The target is an S-layer homology domain-containing protein from Paenibacillus aceti.

Target sequence: MTREEMAVMLIRAYSLFIGEELNPAAATPFKDAGEIAPYARSFVDQAVDLGLLKGRGAVEFAPKSALTRAESAQVIVNLLGGLTH

Starting nanobody, numbered sequentially along the chain: QVQLQESGGGLVQAGGSLRLSCAASGRTLSLYNMGWFRQAPGKEREFVAAIGLISGSTYDADSVKGRFAISRDNAKNTVYLQMNSLKPEDTAVYYCAAGIGRSSFGNPNNIKYWGQGTQVTVSS

Folding the sequences together gives this model.
């Protein structure tokens, strides 16, 4: 699972759980924003704006970098933990 | 669906401190980016401080930087604003705010839930 794919999953899960309309997020100023697939761009912006994902280093997102299954599971567990407590 | 109730306002001498609280009911605050705005008489509501959704990262308006500190206690479903070194210019009604995303605090029209406000008066 890539980081841009994770952003899509996190935002879909968050949207379902919160049950409210998400505001449009400002475009994040990552140097590698052009590498983000068009379908994922708004989800990446929203995930960063919410604080569900962070950039890598000062100016990059690394949208094509893979997460392990363990890392992906940990991000989801942290989200569910935050949403329940 | 979220109800926010501020408390802790009052009259305080310049140089003093106050701690505001914002208790939520209806849903857990951990779902929201939380923050405070204030409105002085005859002025527009202005941003004071905000705290992030899960990580708890904070950011402050320049006018209060170093003097005010926002924090949250998700177990108590409560957000706090510690106000130190108060000045007469800090006199305002303080509003608790819940938003979706950090950017919502840049535009009050994007705030999802507001508290009713608590008056803070700083005498000289």
């Amino acid at each position: 699972m890539t980081r841009e794919e994770m952003a899509v999953m996190l935002i879909r899960a968050y949207s379902l759980f919160i049950g409210e309309e998400l505001n449009p997020a400002a475009a994040t100023p990552f140097k590698d924003a052009g590498e983000i697939a068009p379908y994922a761009r708004s989800f990446v912006d929203q995930a960063v704006d919410l604080g569900l994902l962070k950039g890598r280093g000062a100016v990059e997102f690394a949208p094509k970098s893979a997460l392990t299954r363990a890392e992906s599971a940990q991000v989801i567990v942290n989200l569910l933990g935050g949403l329940t407590h | 669906q979220v109800q926010l109730q501020e408390s802790g306002g009052g009259l305080v001498q310049a140089g003093g401190s106050l701690r505001l609280s914002c208790a939520a009911s209806g849903r857990t605050l951990s779902l929201y980016n939380m923050g405070w705005f204030r409105q002085a008489p005859g002025k527009e509501r202005e941003f004071v401080a905000a705290i992030g959704l899960i990580s708890g990262s904070t950011y402050d308006a320049d006018s209060v930087k170093g003097r005010f500190a926002i924090s949250r206690d998700n177990a108590k479903n409560t957000v706090y604003l510690q106000m130190n070194s108060l000045k007469p210019e800090d006199t305002a009604v303080y509003y608790c705010a819940a938003g979706i995303g950090r950017s919502s605090f840049g535009n009050p029209n994007n705030i999802k839930y507001w508290g009713q406000g608590t008056q803070v008066t700083v005498s000289s």

Every structure and outcome here is computed, and none comes from a binding measurement.

The first variant combines Ser103→Arg, Asn110→Gln and Tyr113→Lys in the nanobody's CDR3 loop. Ser103 hydrogen-bonds to the target's Asp49, Asn110 grazes Asn23, and Tyr113 both rests against Glu20 and hydrogen-bonds to it. The variant is predicted to bind more weakly than the starting design, which remains the current lead. No reliable binding pose emerges. Placing positive charges near acidic residues sounds attractive, but long, flexible side chains may be poor substitutes for well-placed hydroxyls.

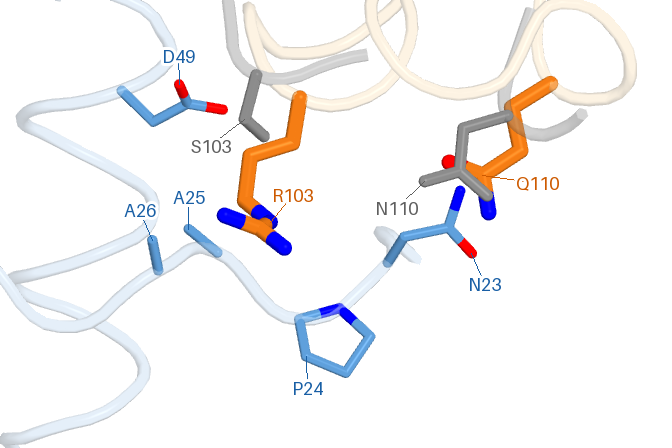
Ser103→Arg and Asn110→Gln near the target's Asn23 and Asp49, with old side chains in gray, new ones in orange and target residues in blue. Dashes in these pictures mark polar contacts in a single prediction; the text follows the consensus of the predictions, so the two can differ.

Gly101→Asn adds a side chain to CDR3 at a point that only brushes the target's Asp49 and Leu50. Predicted affinity falls, and the model cannot settle on a pose. This mutation stands alone, so the glycine itself matters, perhaps because space is tight or the loop needs its backbone flexibility.

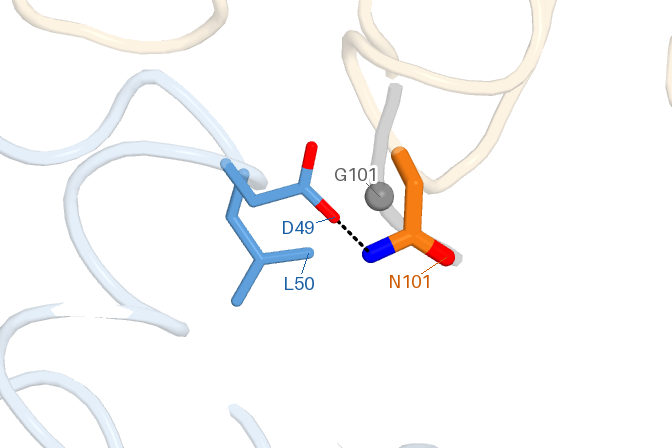
Gly101→Asn beside the target's Asp49 and Leu50.

Next come Arg27→Gln in CDR1 and Ser104→Ala in CDR3. Arg27 forms a salt bridge with the target's Glu20, lies against Ile18 and hydrogen-bonds to the backbone of Phe17 and Ile18, while Ser104 just reaches Asn23. The prediction is essentially unchanged, and the current lead stays. Gln27 only skims Ile18, Ala104 makes no lasting contact, and the nanobody's Ile100 loses its backbone hydrogen bond to Asn23. Arg27's contacts may be worth less than they appear, as often happens with charges exposed to water.

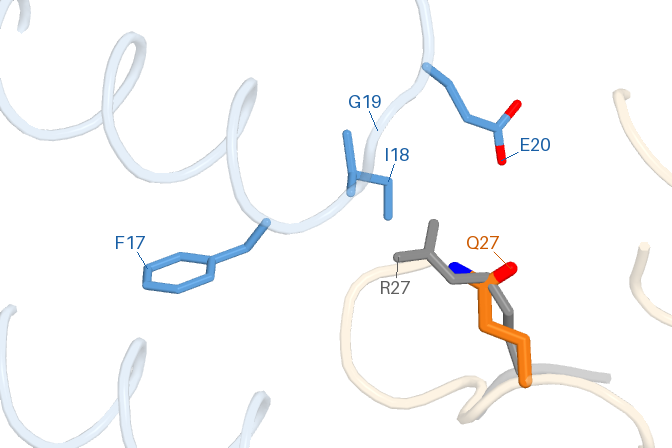
Arg27→Gln next to the target's Phe17, Ile18 and Glu20.

Arg27→Tyr replaces that same salt-bridging arginine, together with Gly101→Ser at the glycine near the target's Asp49 and Leu50. This variant scores far below the current lead in the prediction and has no dependable pose. Losing the glycine is a plausible cause, given the result with asparagine, though the rigid tyrosine ring may contribute too.

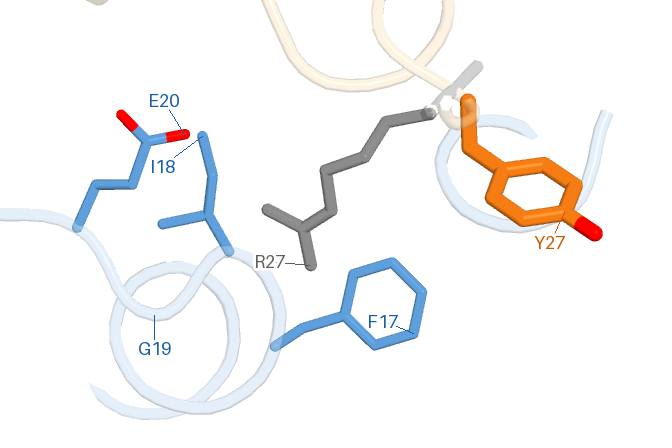
Arg27→Tyr, overlaid on the earlier design's pose, near the target's Phe17, Ile18 and Glu20.

Leu31→Gly in CDR1 is paired with Ser55→Asn in CDR2. Leu31 sits against the target's Phe17, Ile18 and Leu83 and hydrogen-bonds through its backbone to Tyr14, whereas Ser55 has no consistent contact. The modelled interaction gets stronger, and both mutations enter the current lead. Gly31 keeps the bond to Tyr14, and Asn55 makes no firm contact. Elsewhere, the nanobody's Leu53 leaves Leu52 and its Ile100 loses the backbone bond to Asn23. These contacts do not explain the gain, although glycine might let CDR1 settle more comfortably.

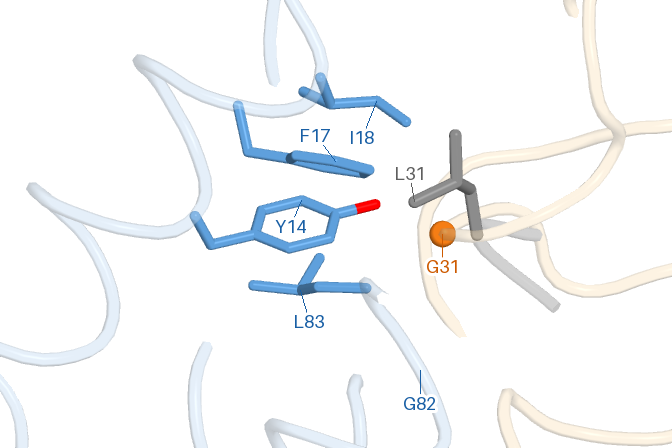
Leu31→Gly among the target's Tyr14, Phe17, Ile18 and Leu83.

Tyr32→Asp in CDR1 and Tyr113→Asn in CDR3 exchange aromatic rings for short polar groups. Both tyrosines lie against the target's Glu20 and hydrogen-bond to it, and Tyr32 also covers Ile18. Predicted affinity falls sharply, leaving no credible pose. The replacements probably lack the reach and surface of the rings, and Asp32 would bring a negative charge toward an acidic residue.

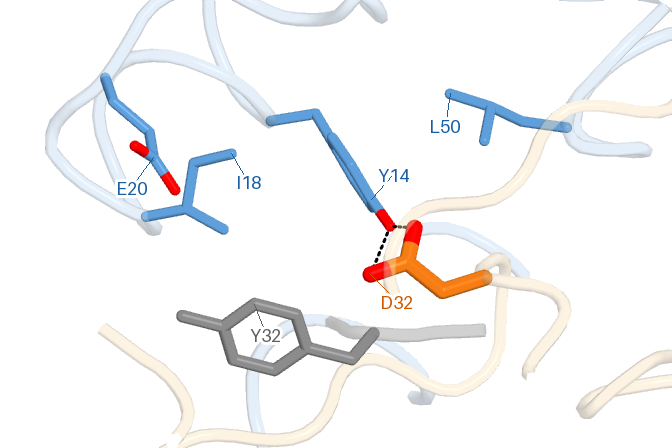
Tyr32→Asp near the target's Ile18 and Glu20.

Another variant combines Tyr32→Val, Gly101→Asn and Ser103→Tyr. In the current lead, these positions meet the target at Ile18 and Glu20, at the edge of Asp49 and Leu50, and through hydrogen bonds to Asp49, respectively. It comes out far behind in the prediction, with its placement unresolved. Asn101 was already unfavorable alone. In addition, valine cannot hydrogen-bond to Glu20, and tyrosine may be too bulky for the serine's place.

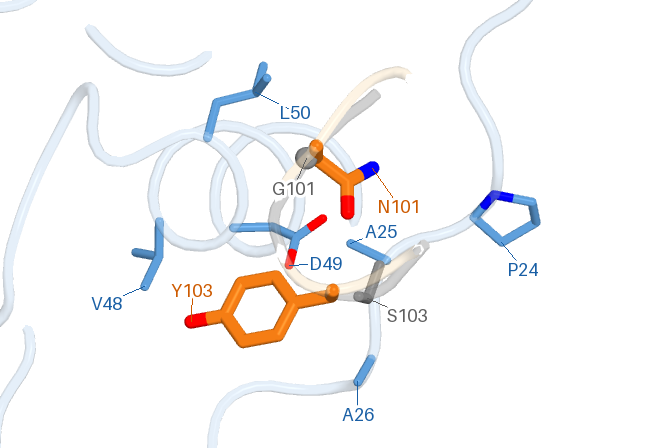
Ser103→Tyr and Gly101→Asn, overlaid on the earlier design's pose, by the target's Asp49 and Leu50.

Leu53→Gly in CDR2 arrives with Ile100→Leu and Asn110→Leu in CDR3. Leu53 leans on the target's Gly82, Ile100 touches Tyr14, Ile18, Glu20 and Leu22, and Asn110 rests on Asn23 with a backbone hydrogen bond to it. The variant is predicted to bind more tightly and becomes the current lead, carrying all three mutations forward.

Gly53 hardly reaches Gly82, but its neighbor Ile54 now nestles against the target's Tyr14, Gly82 and Leu83. Leu100 contacts Ile18 and Leu22, Leu110 lies across Asn23 and Pro24, and the nanobody's Arg27 loses its bond to the Ile18 backbone. Trimming position 53 may give Ile54 better access to a hydrophobic patch, though the mutations' separate effects are unknown.

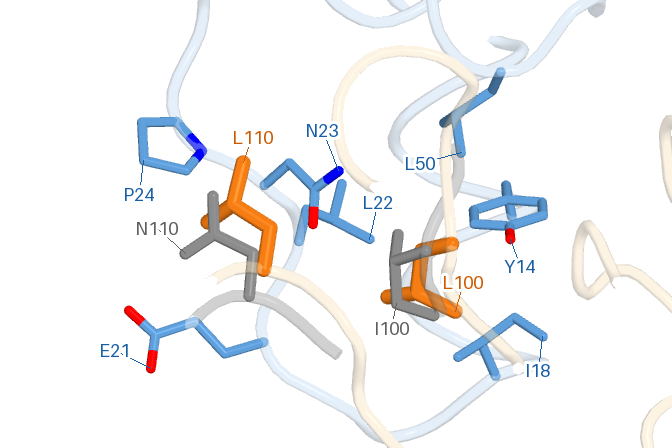
Ile100→Leu and Asn110→Leu alongside the target's Ile18, Leu22, Asn23 and Pro24.

Ile54→Ser, Ser103→Ala and Leu110→Trp are tried together. Ile54 sits among the target's Tyr14, Leu52, Asn78, Gly82 and Leu83, Ser103 hydrogen-bonds to Asn23 and Asp49, and Leu110 covers Asn23 and Pro24. The modelled interaction gets much weaker, and no convincing pose is found. Serine would leave the hydrophobic patch poorly filled, alanine has no hydroxyl to offer, and tryptophan may crowd its site. Any of these could be responsible.

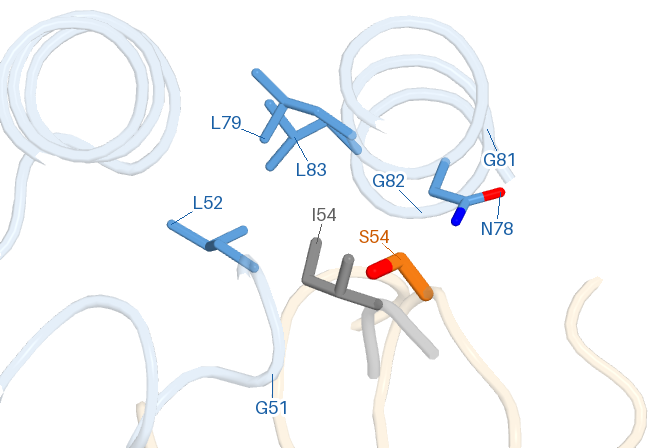
Ile54→Ser, overlaid on the earlier design's pose, facing the target's Leu52, Asn78, Gly82 and Leu83.

Tyr32→Val, Ile54→Ser and Ser103→Arg alter all three binding loops: the ring on the target's Ile18 and Glu20, the isoleucine by Leu52 and Leu83, and the hydroxyl between Asn23 and Asp49. Predicted affinity drops steeply, again without a trustworthy pose. Disturbing both hydrophobic and polar anchors probably leaves too little to hold the nanobody in place.

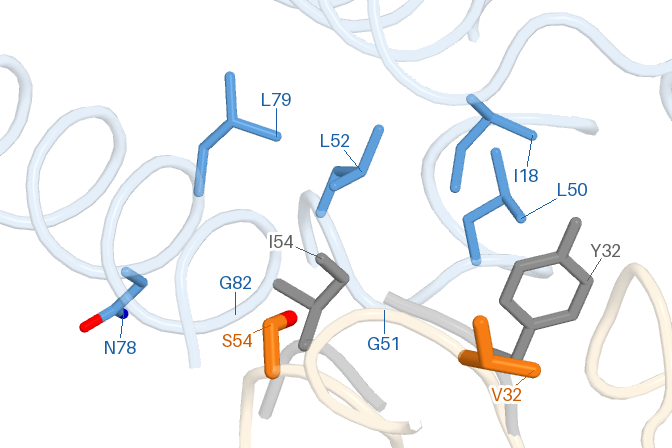
Ile54→Ser and Tyr32→Val, overlaid on the earlier design's pose, near the target's Ile18, Leu52 and Leu79.

Tyr32→Leu keeps a sizable hydrophobic group where tyrosine meets the target's Ile18 and Glu20. It comes with Asn55→Thr, at a residue that lightly touches Gly51. The pair scores far below the current lead in the prediction. Leu32 retains Ile18 but loses Glu20, and Thr55 settles against Gly51. Some hydrogen bonds appear elsewhere, but the nanobody's Arg102 loses one to Asp49, its Ser103 loses one to Asn23, and its Leu100 slips off Ile18. Hydrophobic bulk alone seems insufficient at position 32, although Thr55 may share the responsibility.

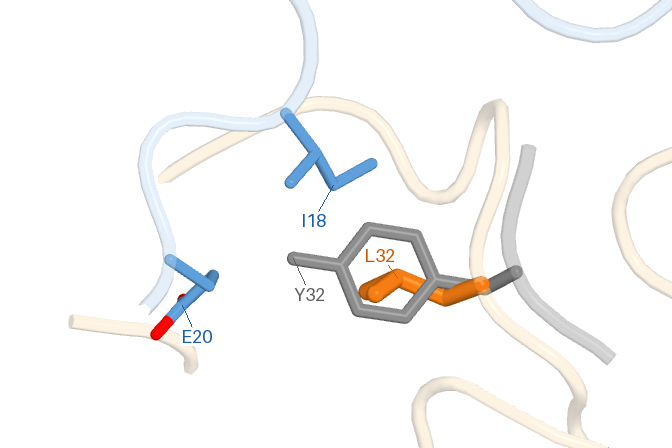
Tyr32→Leu beside the target's Ile18 and Glu20.

Ser30→Asn changes a CDR1 residue lying against the target's Leu83 and His85, while Leu110→Glu changes the leucine on Asn23 and Pro24. The variant is predicted to bind more weakly. Asn30 stays on Leu83 and hydrogen-bonds to its backbone but loses His85. Glu110 keeps only Asn23, and the nanobody's Ser103 no longer bonds to that residue. A carboxylate is probably a poorer partner than leucine for the nonpolar proline ring.

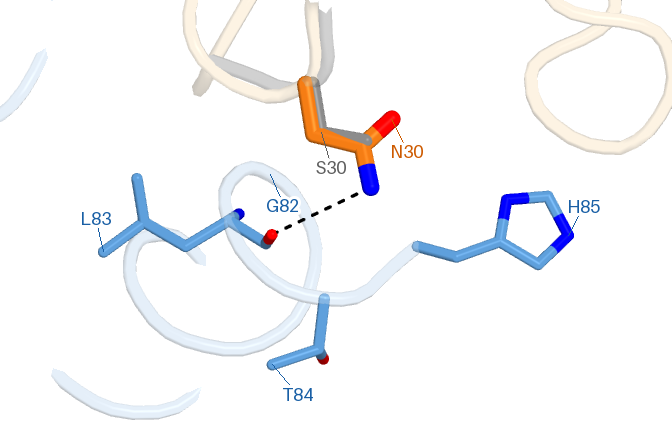
Ser30→Asn near the target's Leu83 and His85.

Ser30→Tyr and Ser103→Asn enlarge the serine by the target's Leu83 and His85 and the one bonded to Asn23 and Asp49. This variant comes out behind in the prediction. Tyr30 reaches Phe17, Gly81 and Gly82 and hydrogen-bonds to the Asn78 backbone, while Asn103 keeps only a backbone bond to Asp49. Despite new hydrogen bonds elsewhere, the nanobody's Gly31 and Ile54 both lose Gly82, and Ile54 also loses Leu83. The ring may be winning its contacts at its neighbors' expense.

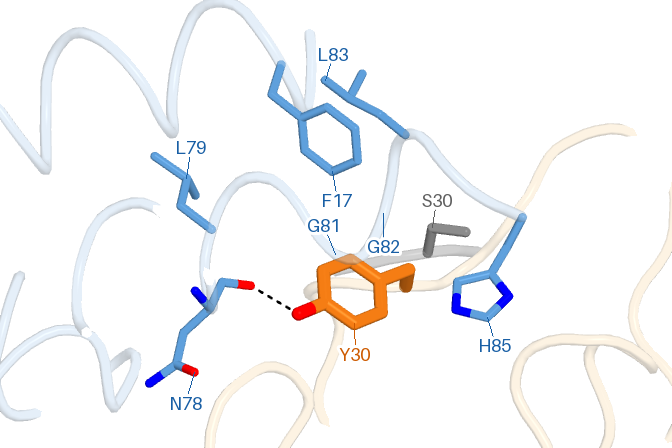
Ser30→Tyr among the target's Phe17, Asn78, Gly81 and Gly82.

Met34→Arg changes a residue at the end of CDR1 that has no persistent contact with the target. Predicted affinity rises, and Arg34 joins the current lead. It makes no steady contact either, but the nanobody's Leu100 gains a backbone hydrogen bond to the target's Tyr14. The effect is presumably indirect, perhaps a shift in how the loops sit. This position usually points into a nanobody's core, so a charge here would merit a check on folding.

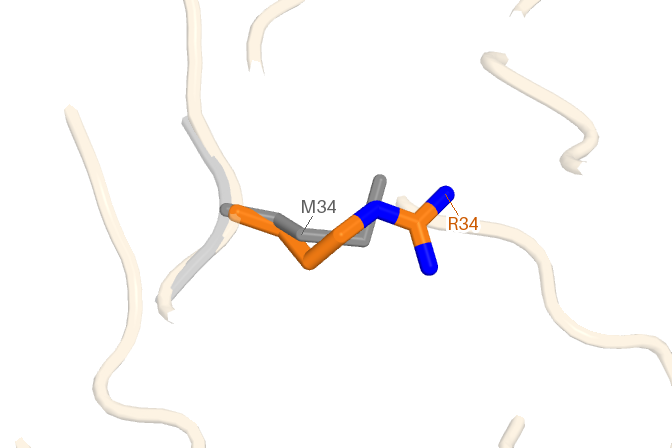
Met34→Arg, with no target residue close enough to be drawn.

Ile54→Leu simply moves a branch in the side chain that fits against the target's Tyr14, Leu52, Leu79, Gly82 and Leu83. The modelled interaction gets far weaker. Leu54 keeps Tyr14, Leu52 and Leu83 but misses Leu79 and Gly82, and the backbone bond from the nanobody's Leu100 switches from Tyr14 to Asn23. Since the two residues match in size and are both hydrophobic, this patch appears to select for shape.

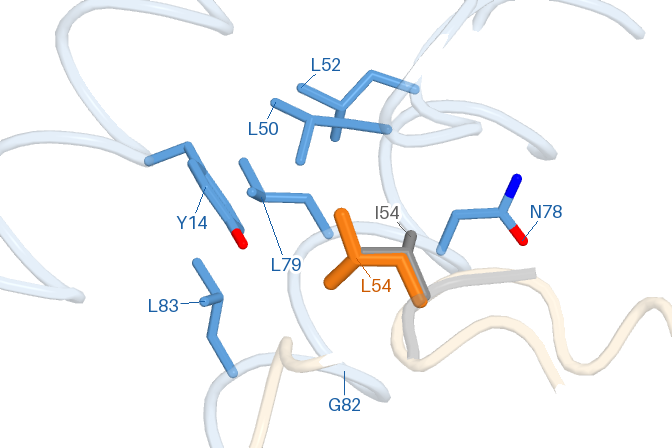
Ile54→Leu against the target's Tyr14, Leu52, Leu79, Gly82 and Leu83.

Ser30→Tyr returns, now with Ser104→Arg. In the current lead, Ser30 touches the target's Leu83 and hydrogen-bonds to the His85 backbone, and Ser104 hydrogen-bonds to Asn23. The variant is predicted to bind much more weakly. Tyr30 spreads along Gly82 through His85 and makes a backbone bond to Tyr14, while Arg104 merely brushes Asn23. The nanobody's Gly31 loses Tyr14, its Tyr32 loses Ile18, and its Ile54 trades Leu79 for Leu50 and Asn78. Once more, the added bulk seems to displace useful contacts.

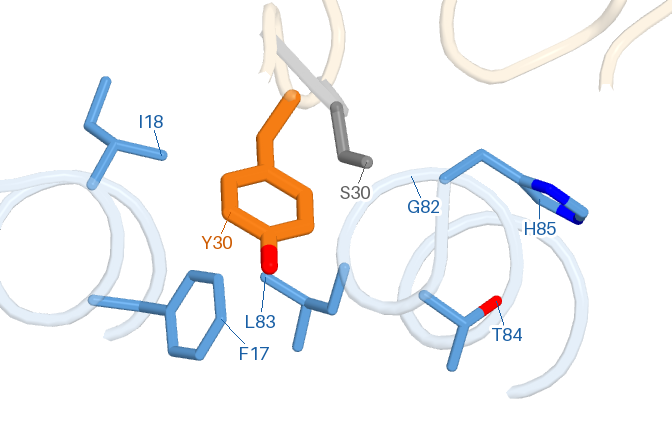
Ser30→Tyr alongside the target's Gly82, Leu83, Thr84 and His85.

Leu100→Val and Ser103→Leu both fall in CDR3. Leu100 contacts the target's Ile18 and Leu22 and bonds through its backbone to Tyr14, while Ser103 bonds to Asn23 and Asp49. Predicted affinity falls a long way, and the pose becomes uncertain. Valine may be too short for its hydrophobic partners, and leucine cannot replace the serine's side-chain hydrogen bonds.

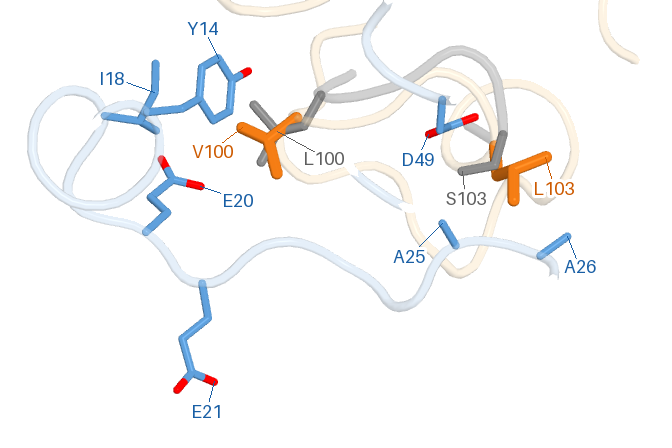
Leu100→Val and Ser103→Leu near the target's Tyr14, Ile18 and Asp49.

The best design overall carries Leu31→Gly, Met34→Arg, Leu53→Gly, Ser55→Asn, Ile100→Leu and Asn110→Leu. It scores far above the starting nanobody in the prediction, with a confidently modelled interface.

Final sequence: QVQLQESGGGLVQAGGSLRLSCAASGRTLSGYNRGWFRQAPGKEREFVAAIGGINGSTYDADSVKGRFAISRDNAKNTVYLQMNSLKPEDTAVYYCAAGLGRSSFGNPNLIKYWGQGTQVTVSS

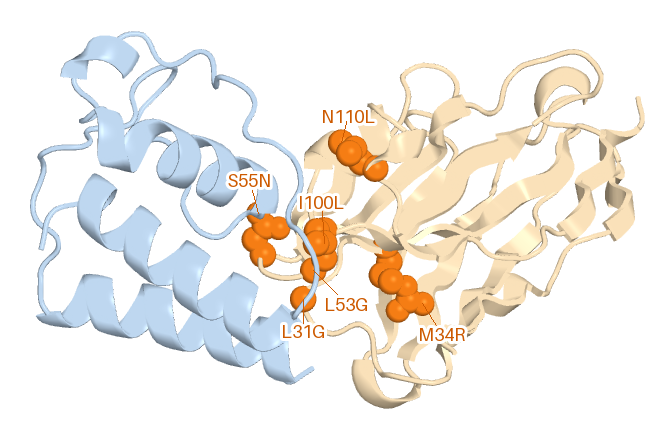
The whole final complex, with the target in pale blue, the nanobody in pale orange and side chains that differ from the start as orange spheres.

Against this target, the predictions favor closely fitted hydrophobic side chains surrounded by well-placed hydrogen bonds. The nanobody's position 54 wants isoleucine for the patch formed by the target's Tyr14, Leu52, Leu79, Gly82 and Leu83, where even leucine fares much worse. Leucine at position 100 suits the target's Ile18 and Leu22, and leucine at 110 sits well by Asn23, though these arrived together.

On the polar side, the favored design presents Tyr32 and Tyr113 to the target's Glu20, the backbone of Arg102 and the hydroxyl of Ser103 to Asp49, and Ser103 and Ser104 to Asn23. Every variant that replaces Tyr32, Ser103 or Tyr113 comes out behind in the prediction, although always with other mutations present. Arg27's salt bridge to Glu20 looks more dispensable.

The predictions also favor staying small at nanobody positions 30, 31, 53 and 101, with the clearest evidence for Gly101, and they prefer arginine to methionine at 34, apparently for indirect reasons. They argue against bulky residues at 30 or 103, acidic ones at 32 or 110, and new contacts that come at the cost of the fit around Ile54.